# A minibinder against a Companilactobacillus PARP catalytic domain

The binder covered a surface of helices and neighbouring loops on a PARP catalytic domain-containing protein from Companilactobacillus, where hydrophobic side chains lay among polar and charged ones. All structures and binding effects described here were predicted by computation, and none was measured.

Target sequence: MKIKIYHGTTISKAKSIIGDGNFIFEDRPDHWLGRGIYFFVNDYDAAVWWANQRYSSDKKAVIEYELEIAEDDLLDLDTLTGMRAFNEFMIKNKDSFTTRINISNFSDRNIQLELRSSWLQLYYIYNDIKYSIFTFPTPLIDGYQSIVDLGLRVQERQIVVVDLSIINLDKIKIHFV

The starting design, a helical minibinder of 63 residues: SEEELKIKKELIKQIEEVADEDVPLSPKMERIVRKVKRMEPTLIYESVSFLELVLNMLKKFKQ

Predicted starting complex, target first:
């Protein structure tokens, strides 16, 4: 299965990626799916929106890539099969004596992010996962009250690429915003 | 932090010690241990929580 993935960034960062061959990981508090490079799945406009929110004072770009999905390389958390596999992995490997695992305050967002990121990174290494998919609620709700009033949600399907060796830099397309 | 780095270094040391025990590692456990061994102490990006999970998984595997 082929999908198009889009990364919102600046022109200078996009040129650095092409010129140096490096996607530089940024430490961010919003590493929802663990450490990696985050793209929007089949949604160019979401990547433009992200670039405008994140880099408001810079000239912006969107990186486009066509990714061939291999099922053995993928953790799809938007499916029951993927979510079940991850849940079973955590159950089998949980240690009741670990103080961080026993922290009961999952309403603390920083603790939740740290634990989720740690479990997912362990899963990716253990199973040799190259990319993971999950759909998140979008902060675009402020223009879409009519949508929300109907019980719908504006959502952002994202893919994290954890093994950058699968990206062929010669096939990247850059869109100037 | 200096305290967090000290904790990470101790966890890495314990992971290496358990990994060297007589029970052979599976290919999957070997990948995890190899990742930890390649970490540079002053540039450890993985959280304390990740290293604790690795240590606990490895201890359980060696039981």
């Amino acid at each position: 299965m082929k999908i198009k993935i889009y990364h919102g960034t600046t022109i200078s960062k996009a040129k650095s990626i092409i010129g140096d061959g490096n996607f530089i990981f940024e430490d961010r508090p919003d590493h929802w799916l663990g450490r990696g490079i985050y793209f929007f799945v089949n949604d160019y406009d979401a990547a433009v929106w992200w670039a405008n929110q994140r880099y408001s004072s810079d000239k912006k770009a969107v990186i486009e890539y066509e990714l061939e999905i291999a099922e053995d390389d993928l953790l799809d958390l938007d499916t029951l099969t993927g979510m079940r596999a991850f849940n079973e992995f955590m159950i089998k490997n949980k240690d009741s004596f670990t103080t961080r695992i026993n922290i009961s305050n999952f309403s603390d967002r920083n603790i939740q992010l740290e634990l989720r990121s740690s479990w997912l990174q362990l899963y990716y290494i253990y199973n040799d996962i190259k990319y993971s998919i999950f759909t998140f609620p979008t902060p675009l709700i402020d223009g879409y009250q009519s949508i929300v009033d109907l019980g719908l949600r504006v959502q952002e399907r994202q893919i994290v690429v954890v093994d950058l060796s699968i990206i062929n830099l010669d096939k990247i397309k850059i869109h100037f915003v | 932090s200096e305290e967090e780095l000290k904790i990470k270094k101790e966890l890495i040391k314990q992971i290496e010690e358990v990994a060297d025990e007589d029970v052979p590692l599976s290919p999957k456990m070997e990948r995890i241990v190899r990742k930890v061994k390649r970490m540079e102490p002053t540039l450890i990006y993985e959280s304390v929580s990740f290293l604790e999970l690795v240590l606990n998984m490895l201890k359980k595997f060696k039981q």

Each swap was made in the binder and compared with the working design, the best one up to that point.

## Helix 2 and the target's I125 and Y126

Introducing R31Q brought a decline in predicted binding. The arginine had hydrogen-bonded to the backbone of the target's I125 and Y126. Glutamine kept the I125 bond and added one to the target's D128, while binder K28 took over the Y126 backbone and binder M57 lost its packing against that tyrosine. The shorter, neutral side chain apparently made a poorer arrangement overall, so R31 stayed.

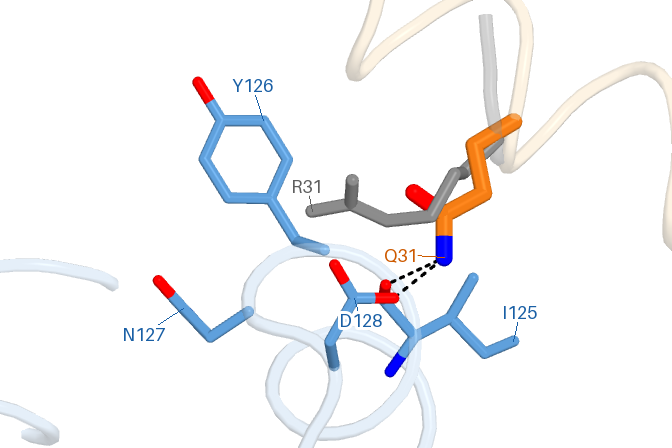
R31Q beside the target's I125, Y126 and D128, with the old side chain in gray, the new one in orange and target residues in blue. Only one of the repeated predictions is pictured each time, with dashes for its possible hydrogen bonds; a bond that most other predictions lack is treated as absent in the text.

With K28R, modelled binding came out about equal to that of the working design. Both side chains rested against the target's Y126, suggesting that either long, basic residue could cover the ring. Binder N56 gained a hydrogen bond to the backbone of the target's S96, but the swap was not kept.

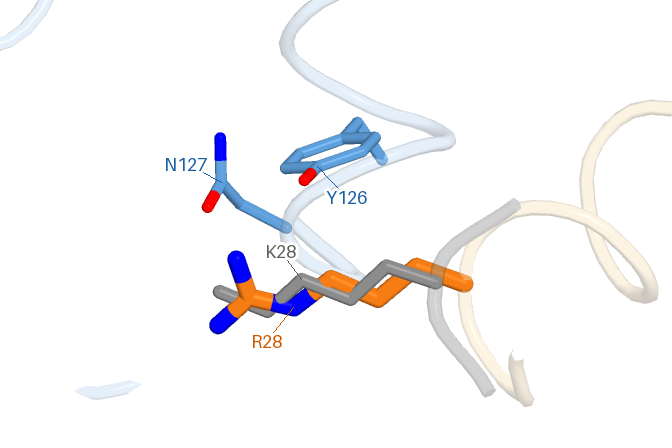
K28R near the target's Y126 and N127.

## The face of helix 3

My read on K60G was probably no real difference in predicted affinity. The lysine had hydrogen-bonded to the backbone of the target's K92, whereas glycine only grazed the target's S96, and binder N56 settled against the target's F97. The lysine's bond seemed dispensable, as exposed hydrogen bonds often are. K60 remained.

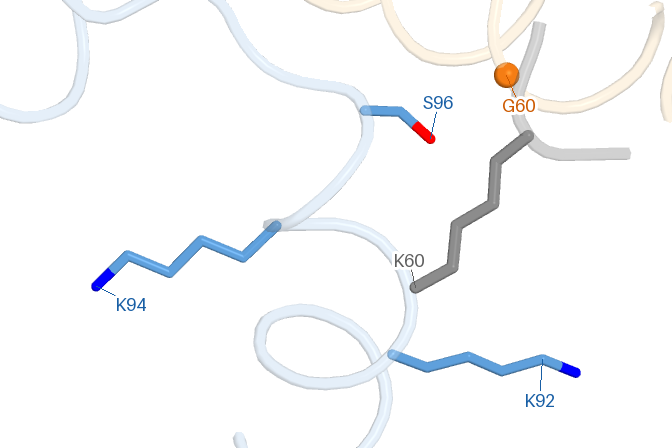
K60G with the target's K92, K94 and S96.

The binder with N56Y was expected to bind less avidly than the working design. Asparagine had only brushed the target's D95, T98 and I101, while tyrosine lay against its F97. That added aromatic contact did not explain the loss, though the ring may have been awkward to fit beside the loop. I set it aside.

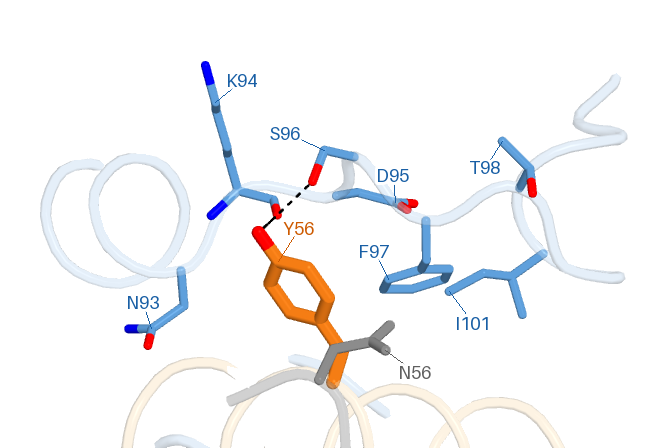
N56Y beside the target's D95, F97, T98 and I101.

Introducing L53Y lowered predicted binding. Leucine had nestled among the target's I101, S118 and W119, and the tyrosine variant could not be placed reliably. A larger side chain with a polar tip may have suited this mostly hydrophobic site poorly. Leucine stayed.

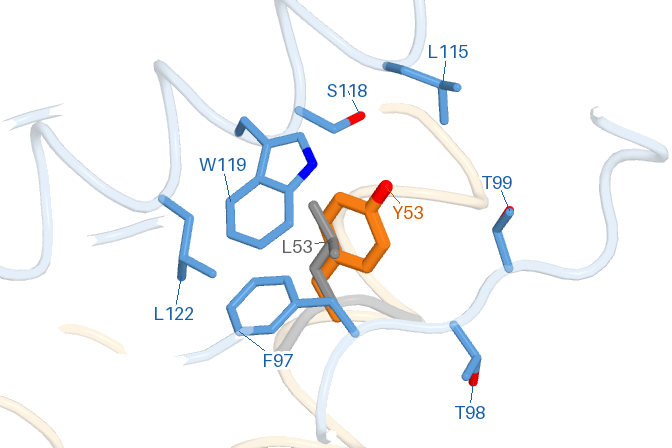
L53Y among the target's F97, S118, W119 and L122.

With S49T, computed binding came out stronger than for the working design. Serine had touched and hydrogen-bonded to the target's E114. Threonine did both and also reached the target's S118, while binder M29 gained contact with the target's Y126. The extra methyl group plausibly filled a little space without sacrificing the hydroxyl. This became the working design.

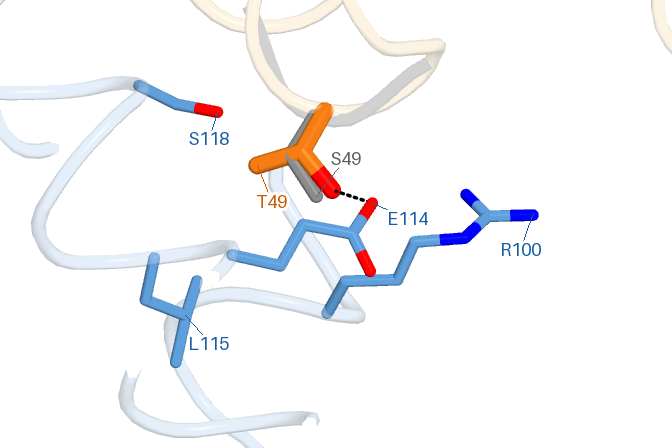
S49T with the target's E114, L115 and S118.

## The end of helix 1

For D20N, the prediction was probably no real change in affinity. Neither aspartate nor asparagine made lasting contact with the target, so removing this charge had no evident partner to affect. The swap was not carried forward.

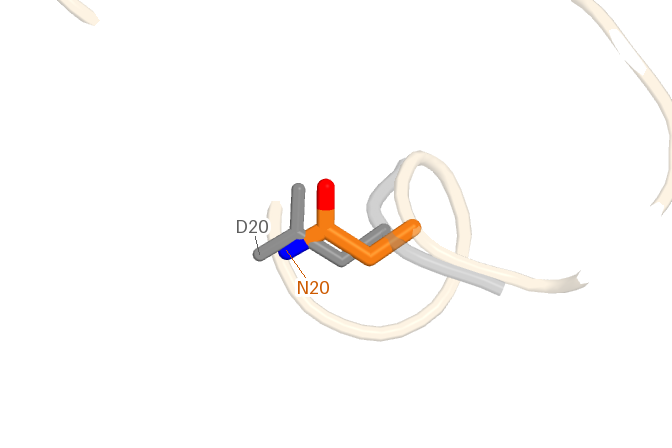
D20N, with no target residue close enough to be drawn.

## Helix 3 and the loop leading into it

The binder with E52Y was predicted to bind about as avidly as the working design. Glutamate had formed a salt bridge with the target's R100. Tyrosine instead lay against the target's F97 and R100 and hydrogen-bonded to the arginine, which may have repaid the lost charge pairing. E52 was retained.

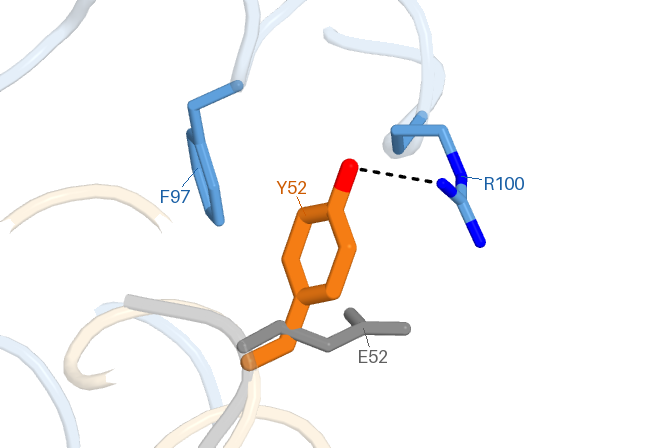
E52Y next to the target's F97 and R100.

Introducing N56V gave no real shift in modelled binding. Asparagine had skimmed the target's F97 and T98, whereas valine leaned on its D95, and binder K60 gained a hydrogen bond to the backbone of the target's K94. The position seemed to accept a compact side chain more readily than tyrosine, but valine was not kept.

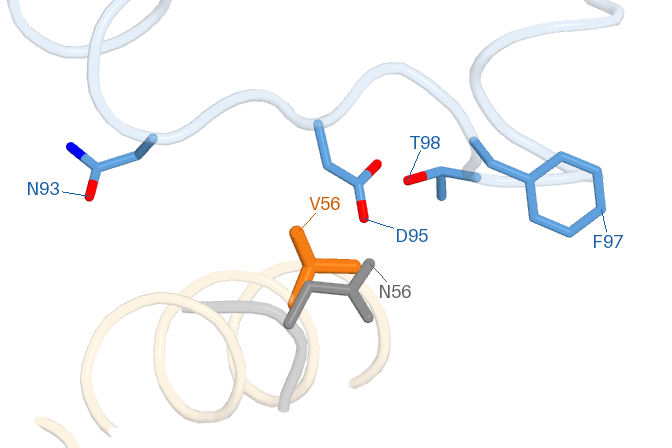
N56V near the target's D95, F97 and T98.

With F50V, predicted binding came out far weaker than for the working design. Phenylalanine had spread across the target's S118, Q121, L122 and I125, with a backbone hydrogen bond to S118. Valine reached only S118 and Q121 and lacked that bond.

Binder L53 picked up the target's L122, but T49, L53 and M57 lost packing against the target's E114, S118 and F89, respectively. I inferred that the ring both covered hydrophobic surface and seated the rest of helix 3. F50 stayed.

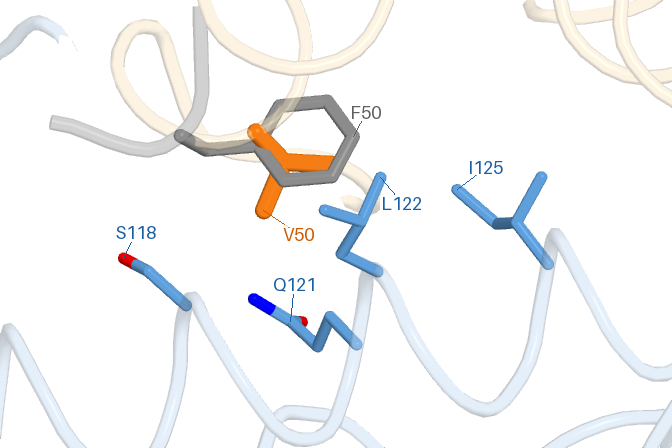
F50V against the target's S118, Q121, L122 and I125.

My read on L53F was that computed affinity probably did not change. Phenylalanine preserved leucine's contacts with the target's S118 and W119 and traded I101 for F97, while binder V48 came against the target's R100. Since this ring fitted, the earlier difficulty with tyrosine more likely lay in its hydroxyl. The working design kept leucine.

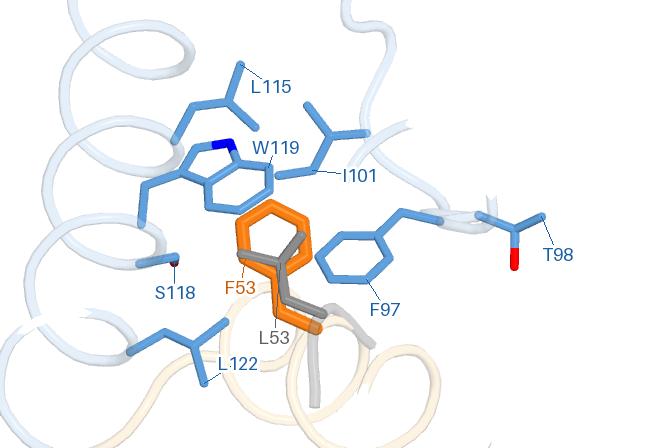
L53F among the target's F97, I101, S118 and W119.

The binder with S47P was expected to hold the target about as well as the working design. Serine, in the loop just before helix 3, had touched the target's E114 and hydrogen-bonded to its S118. Proline kept only the E114 contact. Either the bond mattered little or a stiffer loop offset its loss, and S47 remained.

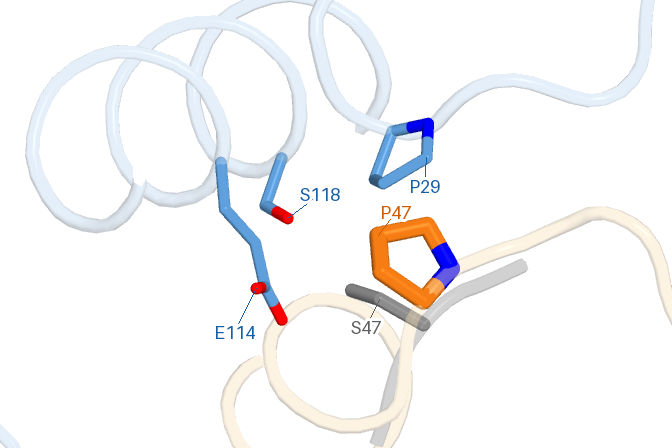
S47P with the target's P29, E114 and S118.

Introducing L53Y again, now alongside T49, brought a large decline in predicted binding. Once more, leucine's fit against the target's I101, S118 and W119 gave way to a complex that could not be modelled with confidence. Given the tolerance for phenylalanine, the cost of burying a hydroxyl, or of making room for it, seemed the likely cause. It was discarded.

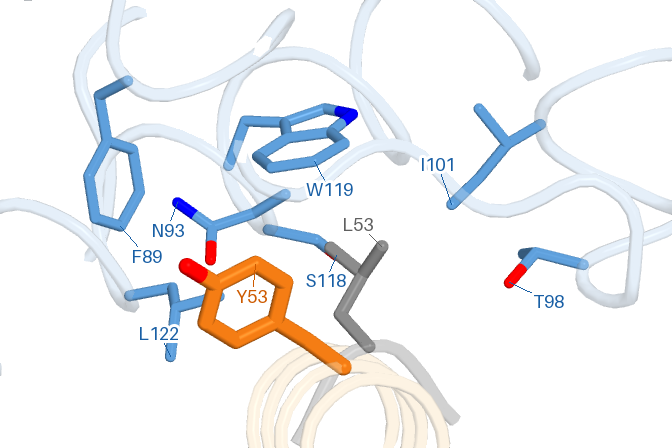
L53Y laid onto the earlier design's pose, near the target's I101, S118, W119 and L122.

With T49Q, modelled binding came out weaker than for the working design. Glutamine touched the target's E114 and L115 but gave up threonine's hydrogen bond to E114 and its contact with S118. Serine and threonine had both made that bond, suggesting that a hydroxyl close to the backbone had the right reach. T49 stayed.

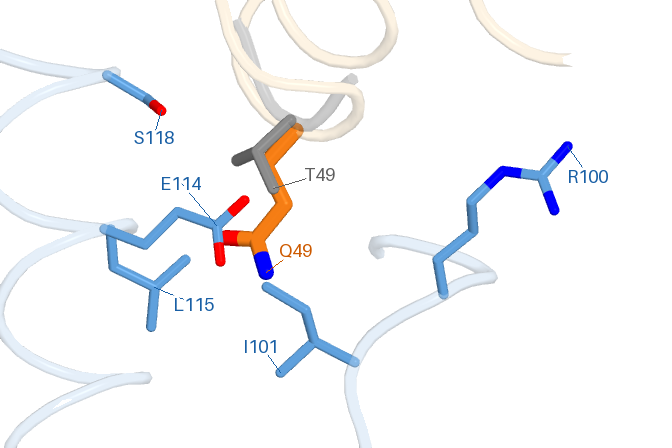
T49Q beside the target's E114, L115 and S118.

For M57P, the prediction pointed to a large loss in affinity. Methionine had lain against the target's F89, N93, L122 and Y126, and no dependable arrangement emerged with proline. Proline lacks both methionine's reach and the backbone NH that a helix needs, so lost packing and a distorted helix 3 could each have contributed. The swap was dropped.

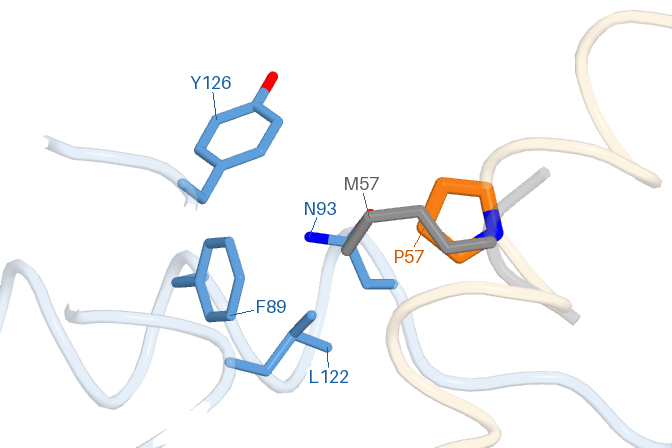
M57P laid onto the earlier design's pose, with the target's F89, N93, L122 and Y126.

## The loop after helix 1

The binder with E21M was predicted to bind far more avidly than the working design. Neither side chain had a persistent contact with the target, and the interface changed elsewhere. Binder K35 gained a salt bridge to the target's D128, binder M39 met the target's I125, and the backbone of binder Y45 hydrogen-bonded to the target's R35. Meanwhile, binder M29 left the target's Y126, and binder R31 lost its bonds to the backbone of I125 and Y126.

Methionine may have altered how the binder's helices sat together, but the contacts did not establish a mechanism. E21M joined S49T in the working design.

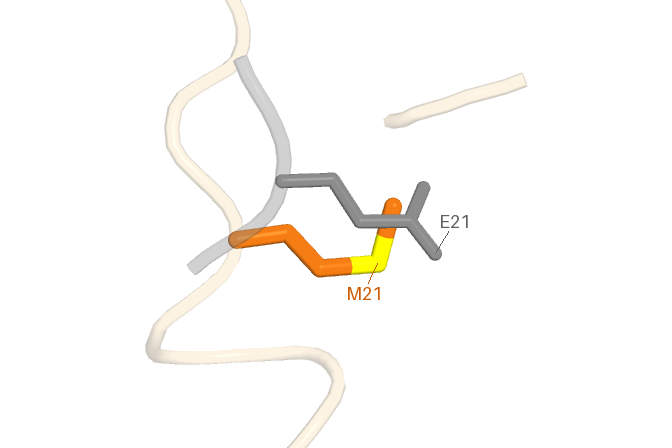
E21M, with the old binder laid onto the new pose and no target residue close enough to be drawn.

## Charged positions on helices 3 and 2

Introducing E52K produced a large drop in computed binding. Glutamate had rested against the target's T99 and R100, forming a salt bridge with R100 and a hydrogen bond to its backbone. Lysine met only the target's F97, and the binder shifted.

Binder M29 and R31 regained contacts with the target's Y126 and I125, respectively, but the binder lost the K35 salt bridge, the M39 packing and the hydrogen bond from E46 to the target's Q121. Because neutral tyrosine had been tolerated earlier, repulsion from R100 seemed a better explanation than the missing salt bridge alone. E52 stayed.

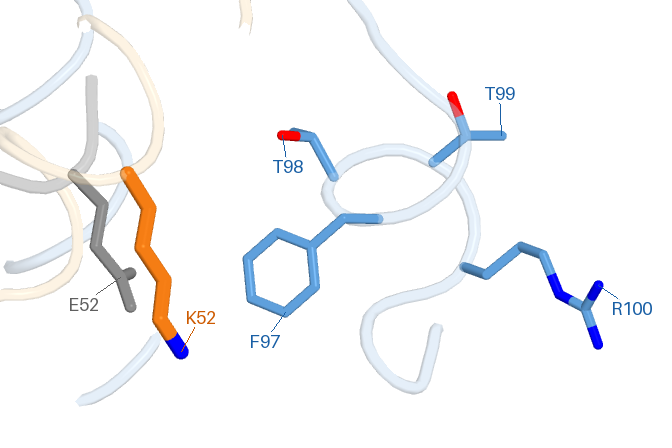
E52K near the target's F97, T99 and R100.

With K35I, predicted binding came out far weaker than for the working design. Lysine had laid its chain against the target's I125 and paired with D128, despite the like charge of the target's K130 nearby. The isoleucine variant could not be positioned with any certainty. A short, branched hydrocarbon presumably could not replace that combination of reach and charge, so K35 was retained.

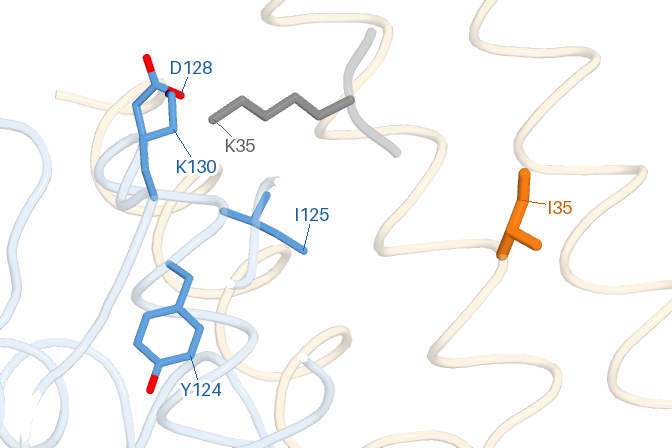
K35I laid onto the earlier design's pose, with the target's I125, D128 and K130.

## The whole interface

The best design overall carried E21M/S49T. It was predicted to bind far better than the starting design, with a confidently modelled interface.

Final sequence: SEEELKIKKELIKQIEEVADMDVPLSPKMERIVRKVKRMEPTLIYESVTFLELVLNMLKKFKQ

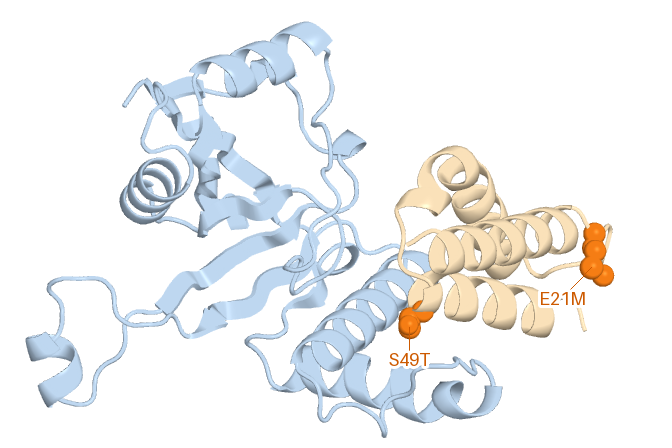
The final complex, with the target in pale blue, the binder in pale orange and the side chains that differ from the start as orange spheres.

For this target, the predictions favored a hydrophobic face on binder helix 3. That meant a large ring at 50 over the target's S118, Q121 and I125, leucine or phenylalanine at 53 against W119, and helix-compatible methionine at 57 near L122. Around that face, they favored threonine at 49 for the target's E114 and S118, glutamate at 52 for its R100 (tyrosine was tolerated), and lysine at 35 for its I125 and D128. Methionine at binder position 21 helped without directly contacting the target.

The swaps tried at binder positions 20, 28, 47 and 60 made little predicted difference. The predictions argued most strongly against shrinking 50 to valine, tyrosine at 53, proline at 57, a positive charge at 52 and isoleucine at 35. They also disfavored tyrosine at 56 and glutamine at 31 or 49.